Interviewer: The target is a bacterial sulfur relay protein of the TusE/DsrC/DsvC family, with this sequence: MSESRARQVDLQLDGDGFLKTMSSWTRSMAVEVAERNGIGPLTDDHWKVIAFVRSSYQTYRTGPPVVKIARHTGLSAAQICRLFPCGVVKGAYRLAGLPRPAGCA

The binder is a nanobody, which starts as: EVQLVESGGGLVQPGRSLTLSCAASGFSVDFSIMGWYRQAPGKQRELVAAIDDDLKRYADSVKGRFTISRDNAKNSIYLQMNSLRPEDTALYYCAAIRLVGAEFKKYWGQGTQVTVSS

The two are predicted to dock like this:
């Protein structure tokens, strides 16, 4: 069961761990990607950020900057940086299932 | 209690203008992704315009004709619709995306009908 589910997640990801298709995203995939990338257990604050990032992208077709994430989640920029120390793109956007942002390093 | 109340719809001739209003209660429009969507008979509901401060997005079919705006003091958003065409005929919905617990959820108004016909 878990090995089959892990293999299925691998087929849905690109080489840097981004989902190839946003509509394939599940909460279970986000947990799996977080484990693979050393992000600890996902807390309610993680899920607030992930949920906002998904909603914002579905509306505007671009990932939201930290200031917008902070405004809409009620978290400070410092809290968001502690939740995603690898940065918003490699952390929050990836866990939210956004496509790889254009021009991102 | 969250409510979104649309108004301003009606029957108009092609080329005319309408202003839709959406009054929000139970939350601040300033802390939400706000937008207008529409659903024509037999079609899927589609985004018309969205606003979050200076960030705005419009559907390609309405760019240059429709303008979304927000009035935080009245806790409302508006849609100015100019140069209306028969293909703009639809039920227009106000929507808000808000944090509830650890999830962002979308809330809808009941809609206001816009009919553009000669």
């Amino acid at each position: 069961m878990s090995e089959s589910r892990a293999r299925q997640v691998d087929l849905q990801l690109d080489g840097d761990g981004f989902l190839k298709t946003m509509s394939s995203w599940t909460r279970s995939m986000a947990v799996e990607v977080a484990e693979r990338n050393g992000i600890g257990p996902l807390t309610d604050d993680h899920w607030k950020v992930i949920a906002f990032v998904r909603s914002s992208y579905q509306t505007y077709r671009t990932g939201p900057p930290v200031v917008k994430i902070a405004r809409h989640t009620g978290l400070s920029a410092a809290q968001i940086c502690r939740l995603f120390p690898c940065g918003v793109v490699k952390g929050a956007y990836r866990l939210a299932g956004l496509p790889r942002p254009a021009g991102c390093a | 209690e969250v409510q979104l109340v649309e108004s301003g719809g009606g029957l108009v001739q092609p080329g005319r203008s309408l202003t839709l209003s959406c009054a929000a209660s139970g939350f601040s429009v300033d802390f939400s992704i706000m937008g207008w969507y529409r659903q024509a008979p037999g079609k899927q509901r589609e985004l018309v315009a969205a606003i979050d401060d200076d960030l705005k997005r419009y559907a390609d079919s309405v760019k240059g004709r429709f303008t979304i705006s927000r009035d935080n003091a009245k806790n409302s958003i508006y849609l100015q619709m100019n140069s209306l065409r028969p293909e703009d005929t639809a039920l227009y919905y106000c929507a808000a995306i808000r944090l509830v617990g650890a999830e962002f959820k979308k809330y809808w108004g009941q809609g206001t009908q816009v009919t553009v016909s000669s």

Where does it sit?

Designer: On a mostly helical surface, where target F52 and Y60 offer aromatic rings and K68 and R71 supply positive charge. Numbering is sequential along each chain, with no antibody scheme. All structures and outcomes here are computed rather than measured, and real binding may differ.

Interviewer: Binder L99, in CDR3, rests against target K48 and T73. Does L99→W make this a weaker binder?

Designer: Yes, it is predicted to be weaker, so the starting design remains the incumbent, our best so far. The mutant cannot be placed reliably on the target, though tryptophan may simply be too bulky here.

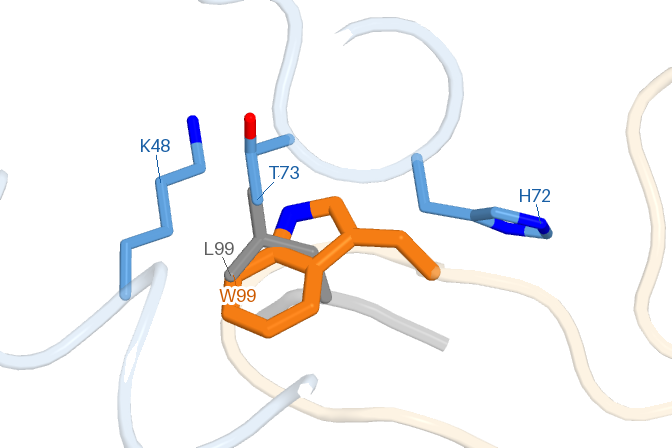
L99→W near target K48, H72 and T73, with the old side chain gray, the new one orange and target residues blue. The close-ups each come from a single predicted structure, whose polar contacts are dashed; the discussion ignores those that don't recur across predictions.

Interviewer: Binder A102, also in CDR3, touches target D44. Can A102→V be regarded as beneficial?

Designer: Yes, predicted binding improves, and this becomes the incumbent. Valine keeps the D44 contact and reaches target K48, although binder F104 loses target T73. The extra methyl groups probably fill space that alanine leaves open.

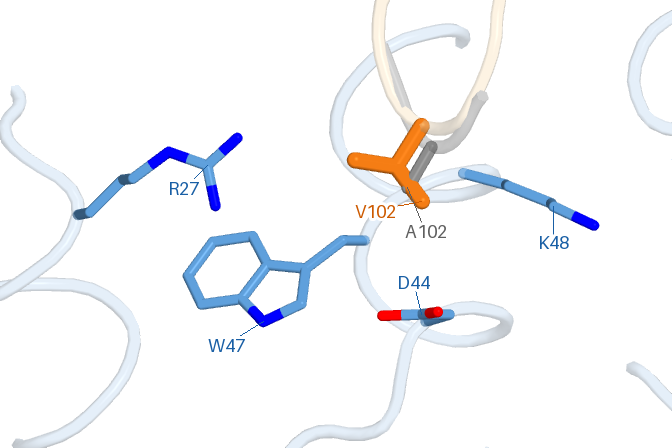
A102→V with target R27, D44, W47 and K48.

Interviewer: In CDR2, binder R57 hydrogen-bonds to the backbone of target T59 and lies against Y60 and the similarly charged R61. Imagine the incumbent with only R57→Q changed. How would affinity compare?

Designer: It is expected to be lower, so arginine stays. No dependable binding geometry emerges. Removing repulsion sounds helpful, but arginine's reach and hydrogen bonding may be worth more.

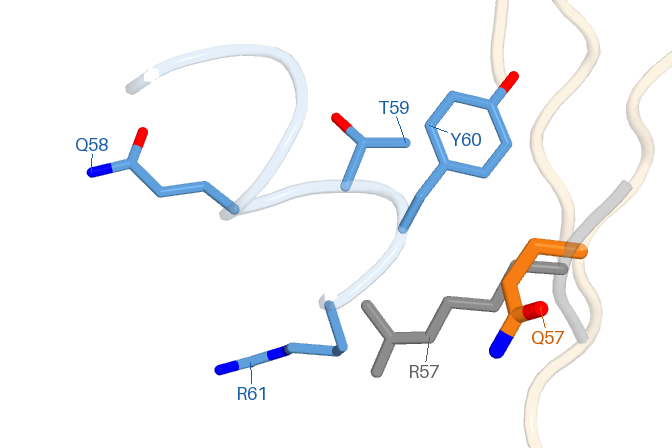
R57→Q with target Q58, T59, Y60 and R61.

Interviewer: Binder L55, in CDR2, leans on target Y60. Does L55→Y weaken binding?

Designer: Yes, in the prediction, and leucine is kept. Tyrosine touches target Y60 and K68 and forms a backbone hydrogen bond to Y60, while binder I51 loses its own. Binder D53 and F104 also gain packing against target R71 and T73, respectively, so the contacts don't readily explain the decline.

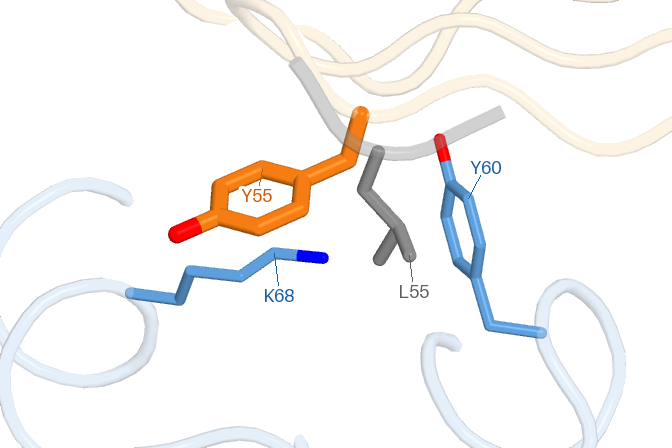
L55→Y beside target Y60 and K68.

Interviewer: Binder S32, in CDR1, only grazes target H72. Is S32→H beneficial?

Designer: No, it is predicted to be inconsequential, and the incumbent stands. Histidine also just brushes H72. A backbone bond to target Y60 shifts from binder I51 to L55, and contact with target T73 passes from binder L99 to F104. Those exchanges may roughly cancel.

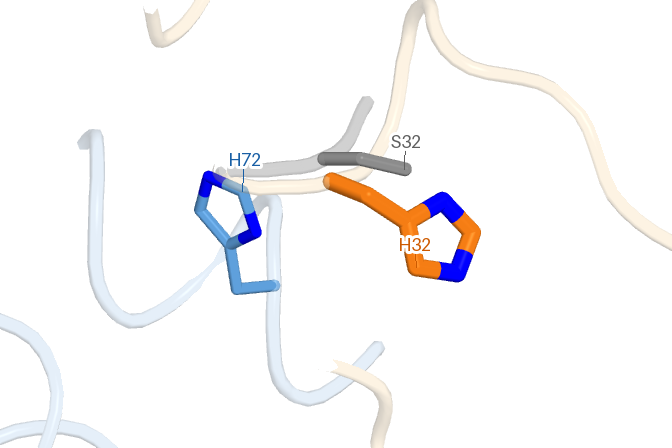
S32→H beside target H72.

Interviewer: Imagine D30→N/R57→K/E103→F. Binder D30, in CDR1, has a backbone hydrogen bond to target R71, binder R57 meets target T59, Y60 and R61, and CDR3's E103 skims target A51. How would affinity compare?

Designer: Modelled affinity is lower, so none is kept. N30 adds a hydrogen bond to R71, and F103 grazes target R27. K57 touches T59 and Y60 but lacks the bond to T59's backbone, while binder I33 and A50 lose Y60. A looser hold around that ring may be responsible, but no single mutation can be blamed.

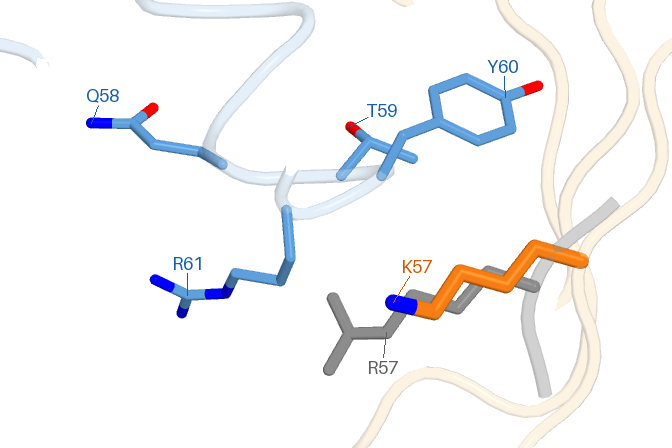
R57→K with target Q58, T59, Y60 and R61.

Interviewer: Binder D52, in CDR2, forms a salt bridge with target K68 and hydrogen bonds with Y60, K68 and H72. Binder L99 meets target K48 and T73, and CDR3's F104 covers target A51, F52 and H72. Does D52→A/L99→T/F104→L weaken binding?

Designer: Yes, predicted binding is far weaker, and the incumbent stays. The mutant's placement is uncertain. Alanine cannot pair with lysine and both CDR3 side chains shrink, so several losses may add up.

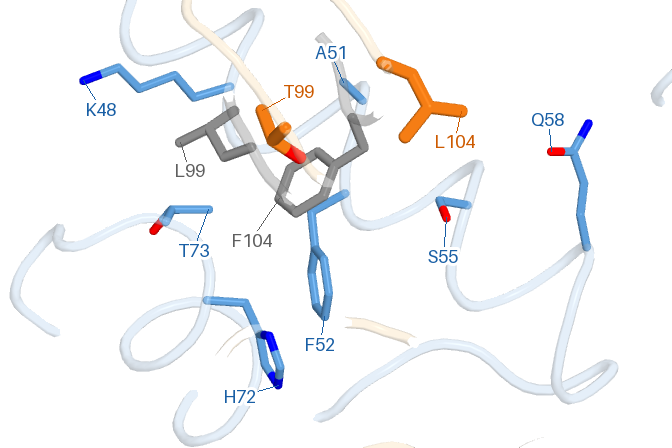
F104→L and L99→T with target K48, A51, F52, H72 and T73.

Interviewer: In CDR1, binder F31 lies against target R71 and has a backbone bond to H72. Binder D52 holds target Y60, K68 and H72, and binder V102 touches target D44 and K48. Can F31→N/D52→S/V102→N be considered beneficial?

Designer: No, it is computed to be detrimental and is set aside. There is no trustworthy arrangement to inspect. Trading a charge and two hydrophobic side chains for neutral polar ones plausibly costs both attraction and packing.

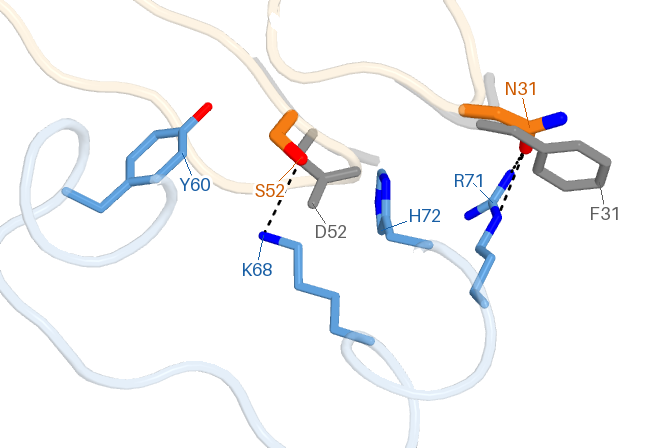
D52→S and F31→N with target Y60, K68, R71 and H72.

Interviewer: Binder I33, in CDR1, nestles among target F52, S56, T59 and Y60, while CDR2's D52 and D53 pair with target K68 and R71, respectively. Picture I33→L/D52→Q/D53→W. Where would its affinity fall?

Designer: Far below the incumbent's, by prediction, so nothing carries forward. How it would dock is unclear. Removing two acids facing a basic patch is a likely cost, though the altered shapes could matter too.

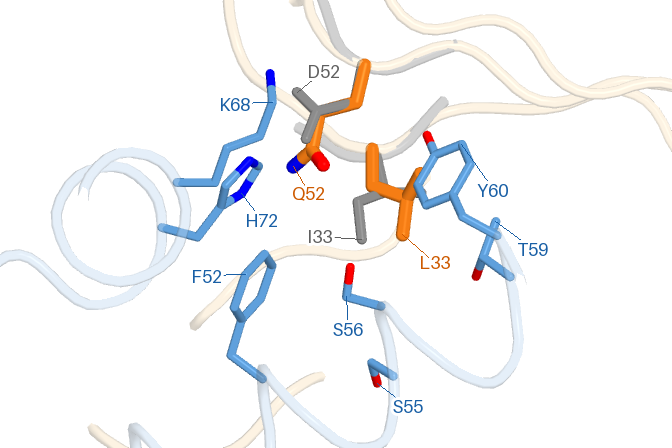
D52→Q and I33→L laid onto the earlier design's pose, with target F52, S56, T59, Y60, K68 and H72.

Interviewer: Binder F104 still sits against target A51, F52 and H72. Does F104→S make a weaker binder?

Designer: No, a far stronger one in the prediction, and it becomes the incumbent. Serine gives up the ring's contacts and hydrogen-bonds to target S55. Binder L55 gains a backbone bond to target Y60, while binder D53 loses its salt bridge to target R71. A small, neutral hydroxyl probably suits this spot, and may let the nanobody settle more comfortably.

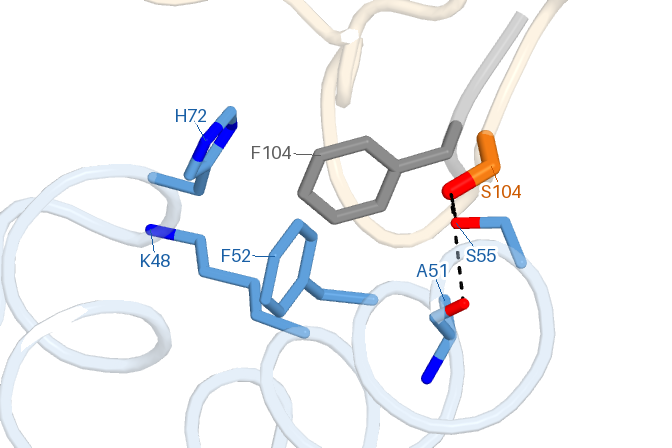
F104→S with target K48, A51, F52, S55 and H72.

Interviewer: Binder I33 spans target F52, S56, T59 and Y60. Is I33→V beneficial?

Designer: No, it is modelled as detrimental, so isoleucine stays. Valine retains only Y60, and binder V102 loses target K48. Isoleucine's extra carbon seems necessary to reach across this patch.

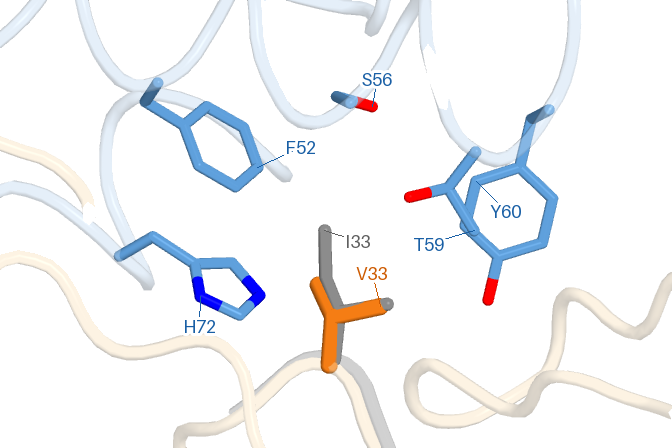
I33→V with target F52, S56, T59, Y60 and H72.

Interviewer: Binder D52 touches and hydrogen-bonds to target Y60, K68 and H72, and pairs with K68's charge. Suppose only D52→Y changes. How would affinity compare?

Designer: Expected affinity is lower, and aspartate is retained. Tyrosine contacts target F52, Y60, K68 and R71, with hydrogen bonds to Y60 and the backbones of K68 and H72. Binder D53 picks up salt bridges to K68 and R71, but position 52 loses its own, and binder D30 loses its backbone bond to R71. A compact acid apparently fits better than a ring that touches more.

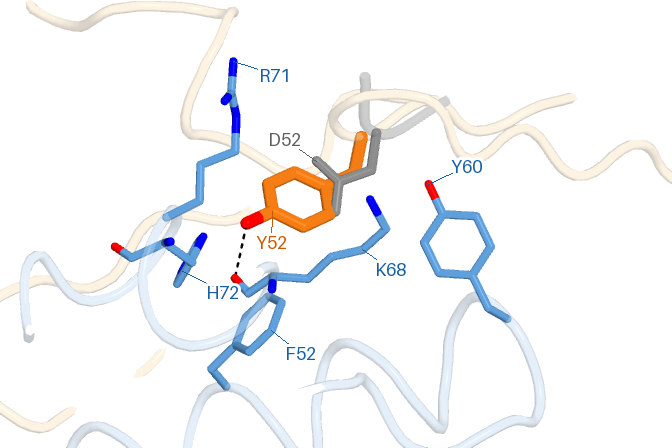
D52→Y with target F52, Y60, K68, R71 and H72.

Interviewer: Binder S104 hydrogen-bonds to target S55. Does S104→D weaken binding?

Designer: Yes, the predicted loss is large, so serine stays. Aspartate keeps that bond and presses against target A51 and S55. Binder D53 regains target R71, but binder D52 loses packing with target H72, and binder L55 its backbone bond to target Y60. The likely cost is stripping water from a charge that has no positive partner.

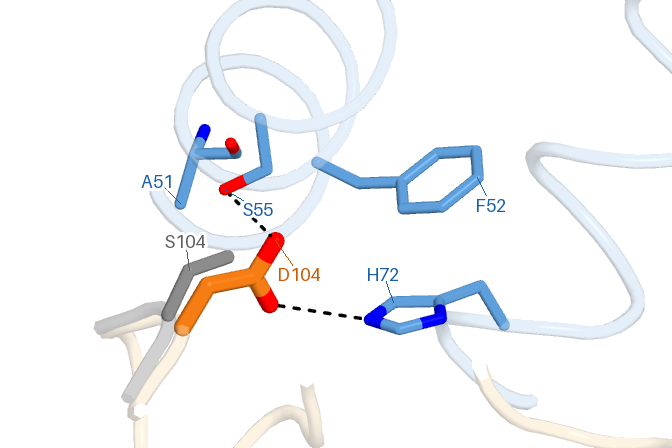
S104→D with target A51, F52, S55 and H72.

Interviewer: Binder R57 bonds to target T59's backbone and rests on Y60, close to the positive R61. Can R57→E be regarded as beneficial?

Designer: No, predicted binding suffers, and arginine remains. Glutamate touches Y60 but loses the T59 bond and forms no salt bridge with R61. Binder D52 also loses its bridge to target K68. Unlike arginine, a carboxylate cannot donate a hydrogen bond to a backbone carbonyl, which may outweigh any relief from repulsion.

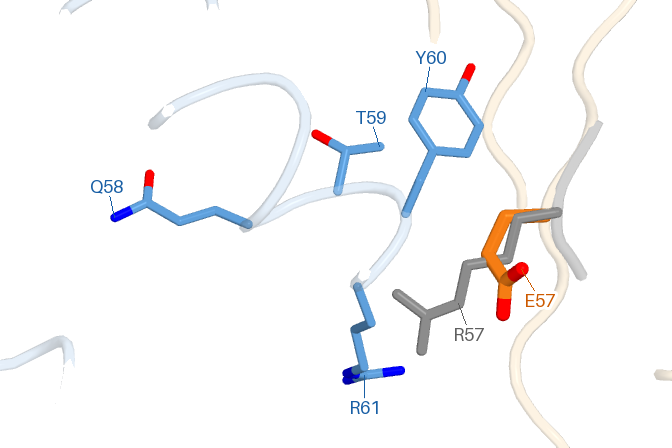
R57→E with target Q58, T59, Y60 and R61.

Interviewer: Binder F31 leans on target R71, binder S32 grazes target H72, and binder L55 meets target Y60 through packing and a backbone bond. Imagine F31→D/S32→A/L55→R. How would affinity compare?

Designer: It is predicted to be higher, and all three enter the incumbent. D31 forms a salt bridge with R71 and a backbone bond to H72, which A32 scarcely reaches. R55 keeps the Y60 contacts, lies against target P64, and hydrogen-bonds to target S56 and T62 and the backbones of T62 and G63. Binder I33 loses target T59, and binder D52 loses its Y60 packing and its salt bridge to target K68. The new polar contacts probably outweigh those losses, though the credit is not separable here.

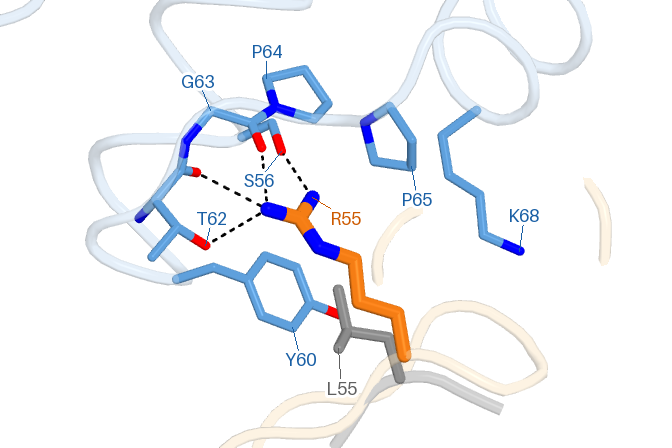
L55→R with target S56, Y60, T62, G63 and P64.

Interviewer: Binder D54, in CDR2, now forms a salt bridge with target K68. Does D54→E make a weaker binder?

Designer: Yes, weaker as modelled, so aspartate stays. Glutamate keeps the same bridge, and the contacts leave the difference unexplained. Its longer, more flexible side chain might cost more to hold in place.

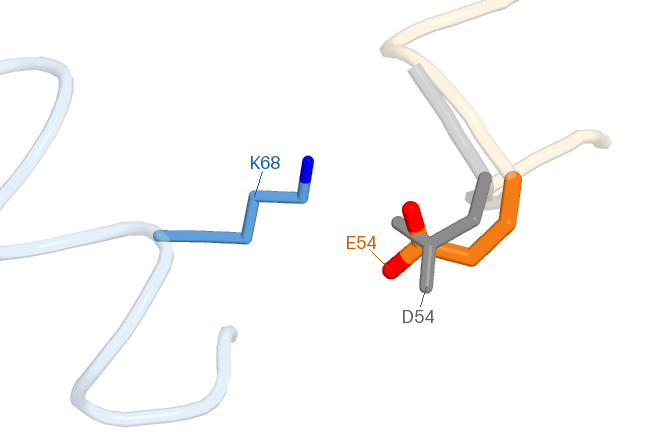
D54→E beside target K68.

Interviewer: Binder V29, in CDR1, has no lasting contact with the target. Is V29→I beneficial?

Designer: No, it is predicted to be strongly detrimental, and valine is kept. Isoleucine makes no consistent contact either, yet binder D31 and D54 lose their salt bridges to target R71 and K68. Binder D52 trades packing against target H72 for Y60 and regains its K68 bridge. Extra bulk within the nanobody may displace the binding loops.

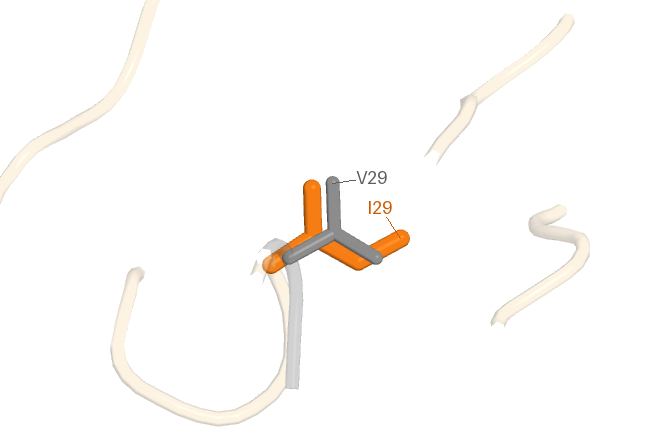
V29→I, with no target residue close enough to be drawn.

Interviewer: Binder R55 hydrogen-bonds to target S56, Y60, T62 and G63 and lies against Y60 and P64. Imagine R55→F alone. How would affinity compare?

Designer: Computed affinity is lower, so arginine stays. Phenylalanine keeps the backbone bond to Y60 and touches target Y60, P65 and K68, but the other hydrogen bonds disappear. Among nearby shifts, binder I33 and A50 lose Y60, and the K68 salt bridge passes from binder D54 to D52. Together with the tyrosine result, this suggests that a ring suits the position less well than a long hydrogen-bond donor.

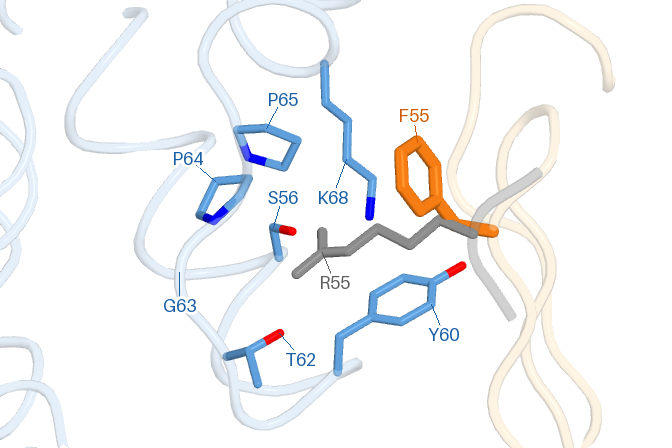
R55→F with target S56, Y60, T62, G63, P64, P65 and K68.

Interviewer: Which design comes out best overall?

Designer: The one carrying F31→D/S32→A/L55→R/A102→V/F104→S. It is predicted to bind far better than the start, with a confidently modelled interface. Its sequence is: EVQLVESGGGLVQPGRSLTLSCAASGFSVDDAIMGWYRQAPGKQRELVAAIDDDRKRYADSVKGRFTISRDNAKNSIYLQMNSLRPEDTALYYCAAIRLVGVESKKYWGQGTQVTVSS

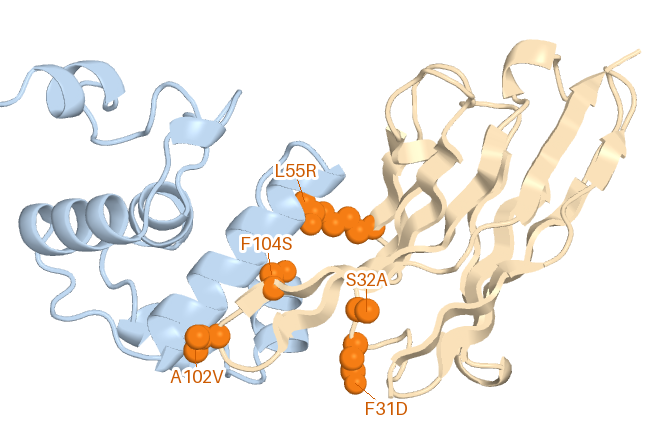
The whole final complex, with the target pale blue, the binder pale orange and side chains that differ from the start as orange spheres.

Interviewer: What does this target want from a binder?

Designer: The predictions favor short acids facing its basic patch, with binder D30 and D31 at target R71, and binder D52, D53 and D54 around target K68. Target Y60 is the other hub, surrounded by binder I33, A50, R55 and R57. There, isoleucine supplies hydrophobic reach, and the arginines donate hydrogen bonds to the target loop's backbone. In CDR3, they favor moderate hydrophobic side chains, L99 and V102, against target K48, and a small neutral serine at 104 facing target S55.

They argue against aromatic replacements at binder positions 52, 55 and 99, a ring or an acid at 104, and giving up arginine at 57. Even a single carbon matters in these models, so avoid shortening binder I33, lengthening D54 or enlarging V29, which seems to support the interface from behind.